Our target is a CBS domain protein from Methylophaga.

Here is its sequence: MMNVKEIMNTEVKAISPSTLVREAAQIMRDQDIGFLLIADENTLVGTITDRDIVTRGVSQVNDLSEISVDEVMTVKVLACHEENTIEEVATLMNEEQVQRMPVFNDENNLVGVVSIGDMAQHLNSVQVGQALKGIKEGVHTTH

And here is the minibinder we start from: SLWERPLEKFAKHFLKKMGKKDTKERIEKVAKRAKEQAVKNGEPGGDPNFEVFKEVVEEIEKEEQ

This is the structural model for those sequences.
């Protein structure tokens, strides 16, 4: 099985916990991403998703322009290890209802971020390879 | 496996945000009480949010005065 370190995004940037929620949403829109890491002085302190902004920001406050990400972010950072398999992480993401996880190594260093979409592409690649083997035998379903 | 970062990292951030000293002892106390209060409140997963940290720090300061 493929490990998350083989597919994770190693170009990881974090935003300040003082970043305004509106600004974080603009970053998400402009970069077409739904997940940001939040770090203070190179220390990871939380994560924020577009879902967090909707369910903890928009639904709870009248004016998001004055609210910083530390007020709506997820403080408990659910993360995985670089040696975890993509199957293990996909199970964790489904169970915890998250689409992305930071990835750490044995030294407790942040080494990347992995998404369910990235893992599905690699599962699809394996499935496509198996389907190519089966095409000679008539495998052709739209599943 | 699921890898969970210690609440002390956020407790330190919160103390700095509030302009309070972030001694090791205070960070550990805030993190411990925030976890305890979140569990007591029935917060999802027993996980403290920003408001729980705010309440805990205020309580600790009242005790210190």
């Amino acid at each position: 099985m493929m490990n998350v370190k083989e597919i994770m995004n190693t170009e990881v940037k974090a935003i300040s916990p003082s970043t305004l929620v509106r600004e974080a949403a603009q970053i998400m829109r402009d970069q077409d991403i739904g997940f940001l890491l939040i770090a203070d002085e190179n220390t990871l302190v939380g994560t924020i998703t577009d879902r967090d902004i909707v369910t903890r920001g928009v639904s709870q406050v009248n004016d998001l322009s004055e609210i910083s990400v530390d007020e709506v972010m997820t403080v408990k950072v659910l993360a995985c290890h670089e040696e975890n398999t993509i199957e293990e992480v996909a199970t964790l993401m489904n169970e915890e209802q998250v689409q992305r996880m930071p990835v750490f190594n044995d030294e407790n260093n942040l080494v990347g971020v992995v998404s369910i979409g990235d893992m599905a592409q690699h599962l699809n690649s394996v499935q496509v390879g198996q389907a190519l083997k089966g095409i000679k035998e008539g495998v052709h379903t739209t599943h | 496996s699921l890898w969970e970062r210690p609440l002390e990292k956020f407790a330190k951030h919160f103390l700095k945000k509030m302009g309070k000293k972030d001694t090791k002892e205070r960070i550990e106390k805030v993190a411990k009480r925030a976890k305890e209060q979140a569990v007591k409140n029935g917060e999802p997963g027993g996980d403290p949010n920003f408001e729980v940290f705010k309440e805990v720090v205020e309580e600790i300061e009242k005790e210190e005065q």

Every structure here is predicted, and every effect reflects a computed assessment of the interface, not a measurement.

The first candidate pairs K9Y, in the binder's first helix, with F53V, in its third. The model cannot place the starting design reliably, so neither old residue has contacts we can trust. Computed binding goes down. The placement is still uncertain, and we cannot tell which mutation is responsible.

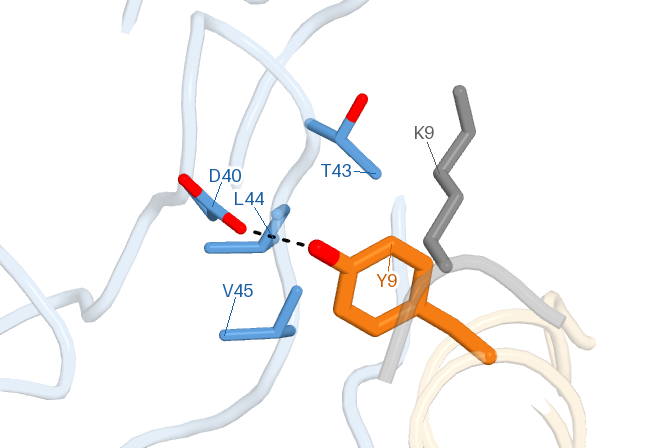
K9Y near target Asp40, Thr43 and Val45, with the old side chain gray, the new one orange and the target's residues blue. Throughout, dashed lines are the polar contacts of just the one model drawn; the description keeps to bonds found in a majority of the models.

Next, F10Y adds a hydroxyl to a ring in the first helix, and D47Q removes a negative charge from a loop. This candidate is less likely to bind, by the model. It has no dependable contacts to tell us why, and the starting design remains the incumbent.

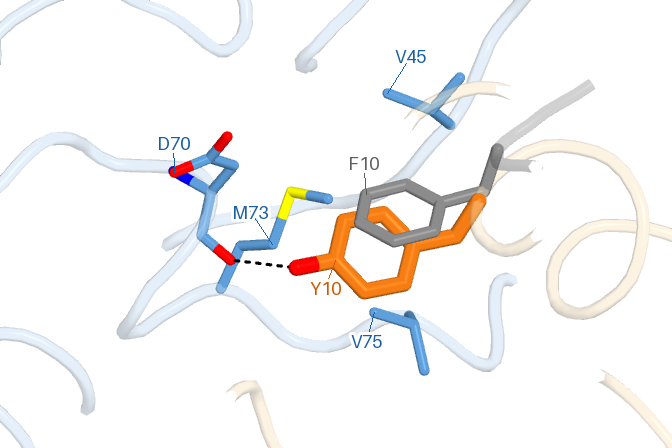
F10Y beside target Val45, Asp70, Met73 and Val75.

Now consider F50H, which puts a smaller, more polar ring on the third helix. The result is expected to be a weaker binder. Perhaps this position prefers a larger ring, but without a settled pose that is a guess.

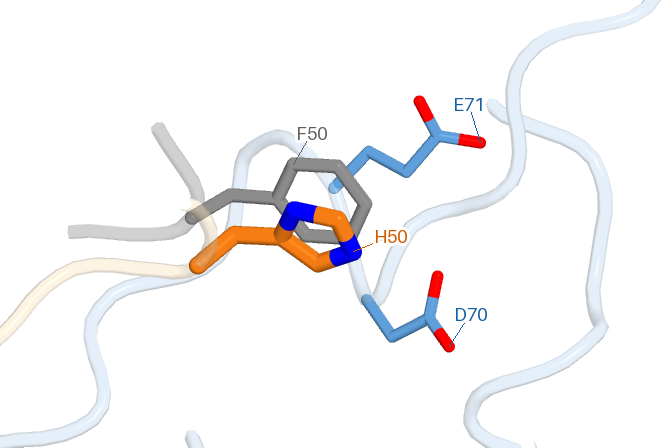
F50H with target Asp70 and Glu71.

S1Y replaces the little serine at the binder's N-terminus with an aromatic residue. Computed binding stays about level. Tyr1 does lie against target Ala79, Cys80 and Phe104, with a hydrogen bond between its backbone and that of Ala79, but these contacts bring no clear gain, so we keep serine.

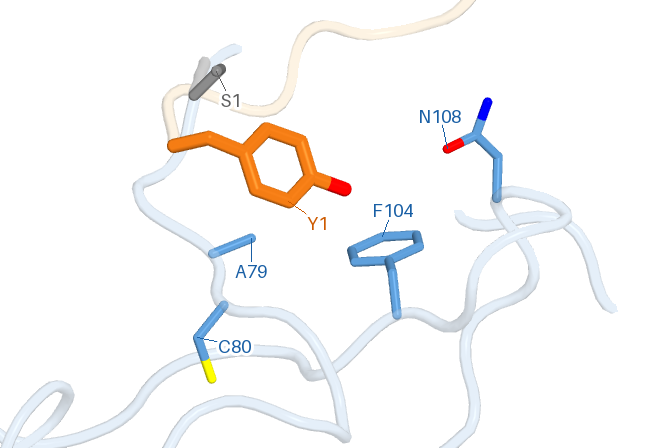
S1Y near target Ala79, Cys80 and Phe104, with the old binder overlaid on the new pose.

K16E and K17A together take two positive charges off the first helix and add a negative one. The modelled interface deteriorates. The shift in charge might suit the target's acidic residues poorly, though we have no reliable structure to check that against.

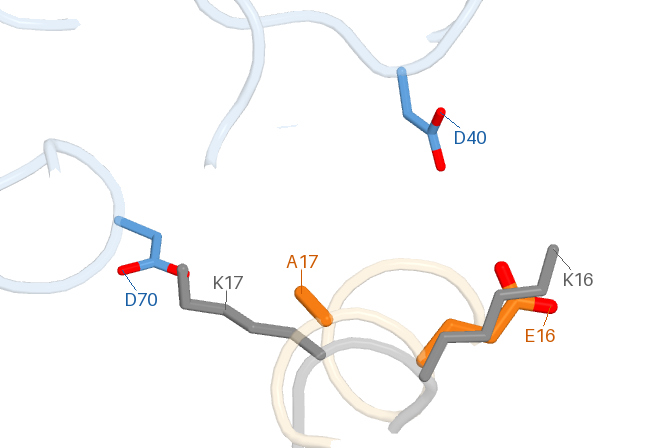
K16E and K17A with target Asp40 and Asp70, the old binder superimposed on the new pose.

Over on the third helix, F50D and F53V exchange two phenylalanines for an acid and a small branched side chain. By the model, binding becomes less likely. Losing aromatic surface is a plausible cause, but the position on the target remains unresolved.

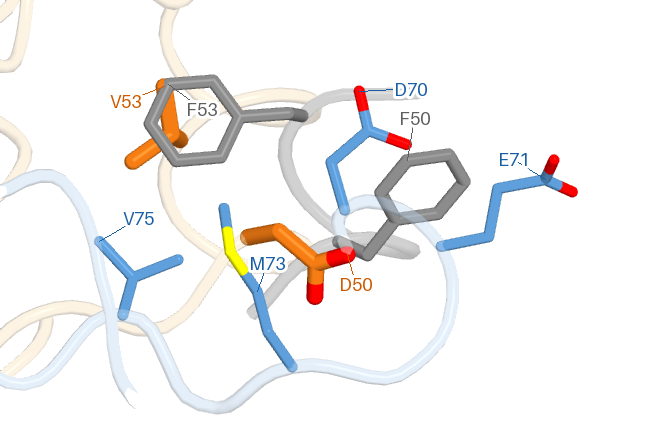
F50D and F53V alongside target Asp70, Glu71, Met73 and Val75.

What about W3L with R5L, putting leucines in place of a bulky ring and a positive charge early in the first helix? Computed binding is essentially unchanged. The model still finds no convincing placement, and the incumbent stays.

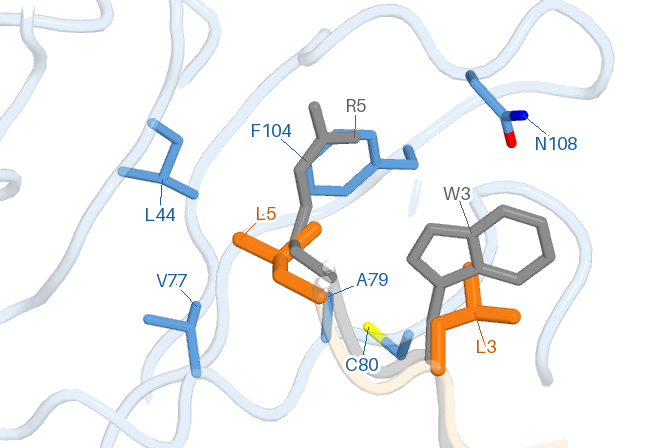
W3L and R5L near target Leu44, Val77, Phe104 and Asn108.

Take W3Q and F50Y, which turn that same tryptophan into glutamine and give the third helix's Phe50 a hydroxyl. The modelled interface improves, and this becomes our incumbent. We now have contacts to read. Binder Gln3 rests against target Val77, their backbones joined by a hydrogen bond, while binder Tyr50 lies against target Asp70 and Glu71. A slimmer residue at position 3 may let the backbones approach, and tyrosine may suit acidic neighbours better than phenylalanine does. The mutations arrive together, so we cannot credit either alone.

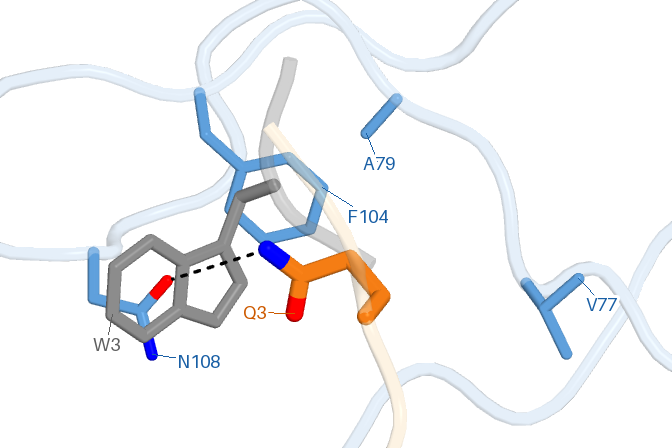
W3Q with target Val77, Ala79 and Phe104, the old binder laid over the new pose.

In this incumbent, His13 on the first helix touches target Pro17 and Asp70 and hydrogen-bonds to the aspartate. H13N swaps its ring for a short amide. Computed binding falls sharply, and the binder loses its well-defined placement. Asparagine can form hydrogen bonds too, so what it lacks is probably histidine's reach or packing surface.

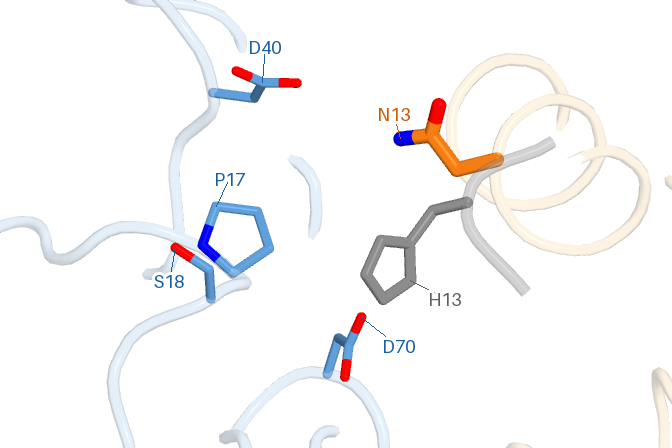
H13N beside target Pro17, Ser18, Asp40 and Asp70.

D47Y changes a binder loop residue that touches target Thr74 and Lys76 and forms a salt bridge with the lysine. This candidate is expected to be a stronger binder, and we carry it forward. Tyr47 leans on Lys76, and elsewhere binder Gln3 gains hydrogen bonds to the backbone of target Val75 and Val77. A ring against the lysine's long carbon chain, together with those bonds, may be worth more than the salt bridge.

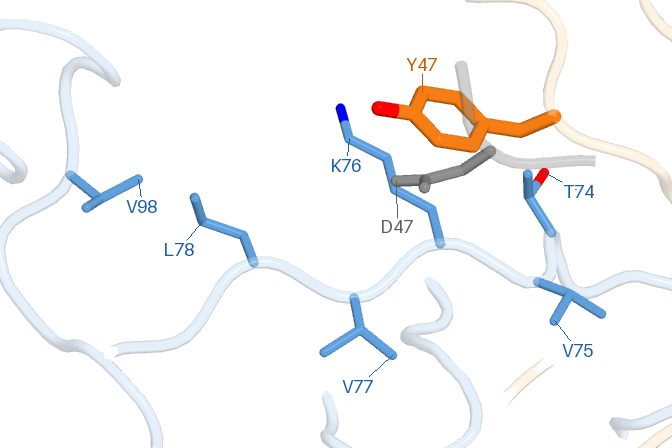
D47Y along target Thr74, Val75, Lys76 and Val77.

Q3Y and P6K replace that hydrogen-bonding glutamine and a first-helix proline that sits against target Val45 and Val77. The model finds this candidate far less likely to bind and cannot settle on a pose. Tyrosine lacks glutamine's amide, and lysine brings length and charge to a hydrophobic spot; either could be the trouble.

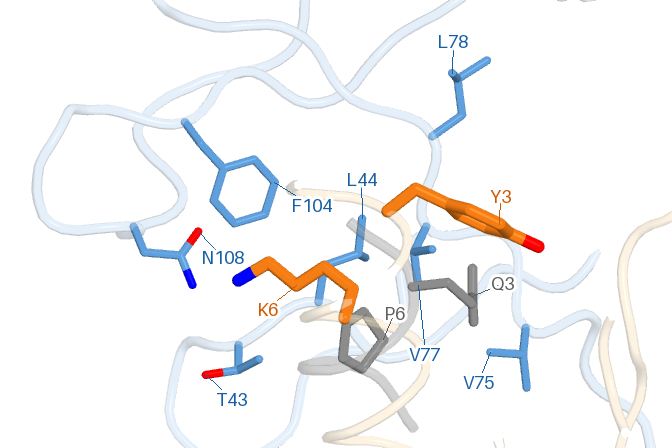
Q3Y and P6K near target Thr43, Leu44, Val75 and Val77.

Here is F10Y on its own. The binder's Phe10 nestles against target Asp70, Met73 and Val75. With the hydroxyl added, the modelled interface deteriorates badly, leaving no trustworthy contacts. The likely reading is that this site has no room for an extra polar group, or no partner for it.

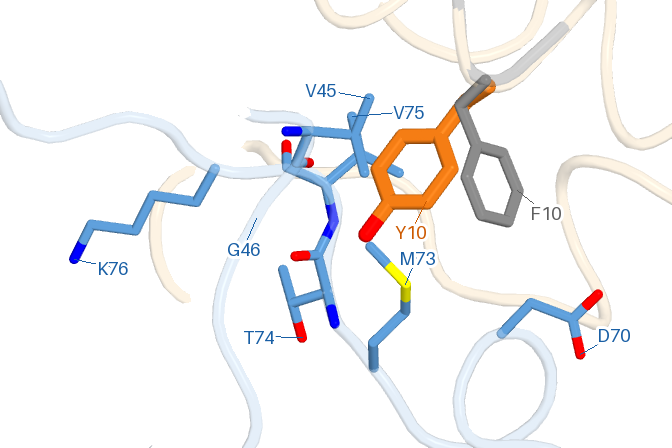
F10Y among target Val45, Asp70, Met73 and Val75, with the variant overlaid on the earlier design's pose.

Back in the loop, Y47R puts arginine where the binder's tyrosine meets target Lys76. We get what is expected to be a much weaker binder, with an uncertain placement. Aspartate and tyrosine both allow a defined pose here, which suggests that repulsion between arginine and lysine is the problem.

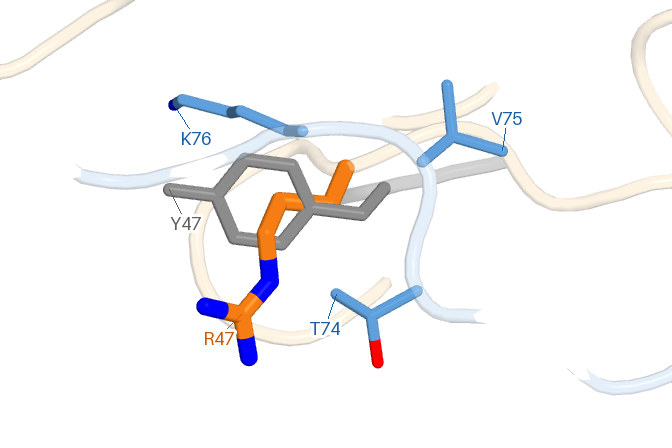
Y47R with target Thr74, Val75 and Lys76.

R5E reverses a charge on the first helix, where Arg5 touches target Thr43 and Asn108 and hydrogen-bonds to Thr43 and the backbone of Glu107. Computed binding goes down steeply, and the pose is no longer reliable. Glutamate cannot donate hydrogen bonds as arginine does, and the target's Glu107 may repel it.

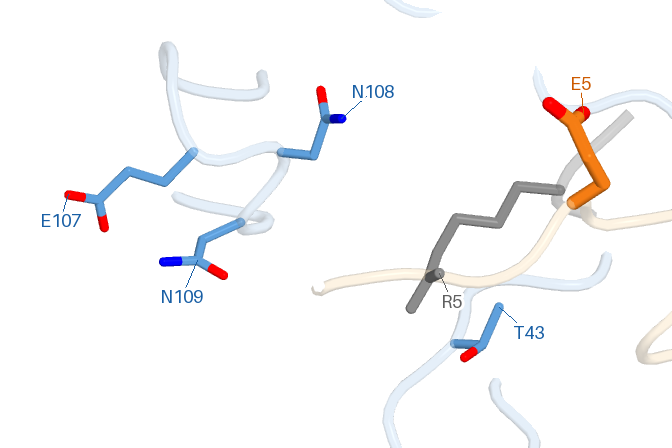
R5E next to target Thr43, Glu107 and Asn108.

P6A puts alanine in the first helix, in place of the proline touching target Val45 and Val77. This candidate is far more likely to bind, by the model, and takes over as incumbent. Ala6 keeps the contact with Val45. Binder Leu2 now reaches target Phe104 and Asn108, while binder Arg5 no longer rests on target Thr43. Alanine is small and favors a helix, so it may let this end of the binder seat more comfortably.

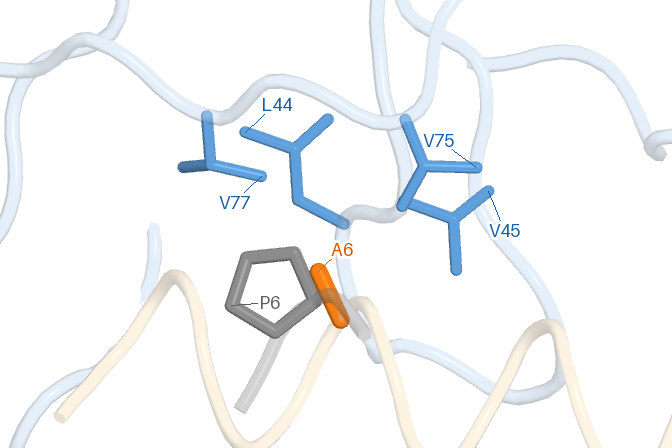
P6A beside target Leu44, Val45, Val75 and Val77.

Q3W with Y50P restores tryptophan where glutamine bonds to the backbone of target Val75 and Val77, and puts proline where tyrosine meets target Asp70 and Glu71. The modelled interface deteriorates severely, and no clear pose emerges. The lost amide, the lost ring or a proline disturbing the third helix could each contribute.

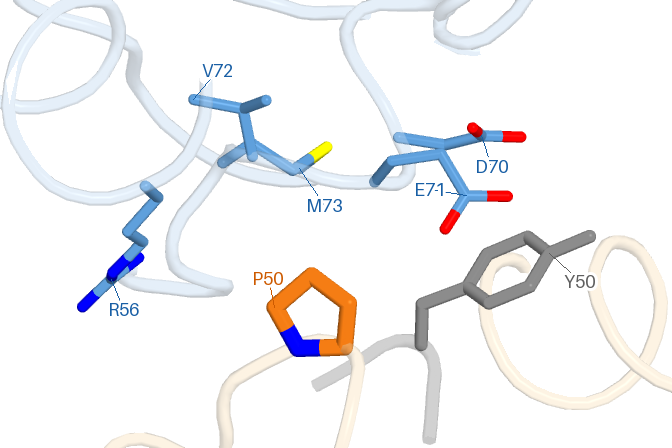
Y50P near target Arg56, Asp70 and Glu71.

So the best design overall carries W3Q, P6A, D47Y and F50Y. It has a confidently predicted interface and is expected to be a much stronger binder than the start.

Its sequence is: SLQERALEKFAKHFLKKMGKKDTKERIEKVAKRAKEQAVKNGEPGGYPNYEVFKEVVEEIEKEEQ

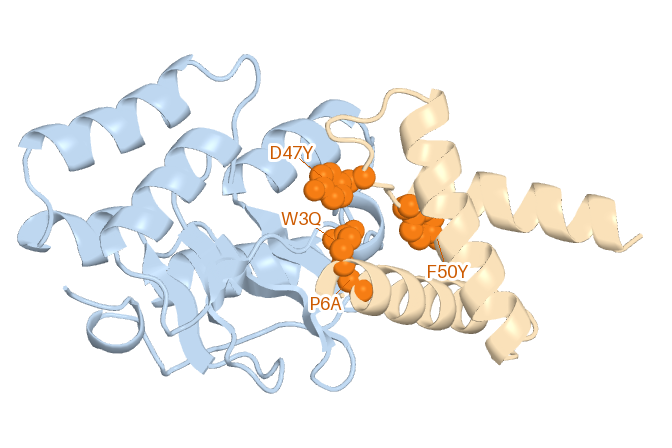
The whole final complex, with the target pale blue, the binder pale orange and the side chains that differ from the start as orange spheres.

What does this target want from a binder? Along its strand from Val75 to Val77, the predictions favor a binder glutamine at position 3 to hydrogen-bond with the backbone, and a tyrosine at 47 to lie against target Lys76. The binder's hydrophobic Leu7, Phe10 and Phe53 gather around target Val75, whose backbone bonds to that of binder Pro48. Nearby, the model prefers a small alanine at 6 against target Val45, with binder Leu2 on target Phe104 and Asn108.

Around the target's acidic Asp70 and Glu71, the favored design offers His13 for a hydrogen bond, Tyr50 for packing and Lys17 for salt bridges, while binder Lys9 pairs with target Glu41. Neither lysine is tested alone, so their importance is less certain.

The predictions disfavor a hydroxyl on the binder's Phe10, a short amide at 13, arginine at 47 and histidine at 50. They also argue against glutamate at 5, although Arg5 is not among the final design's main contacts.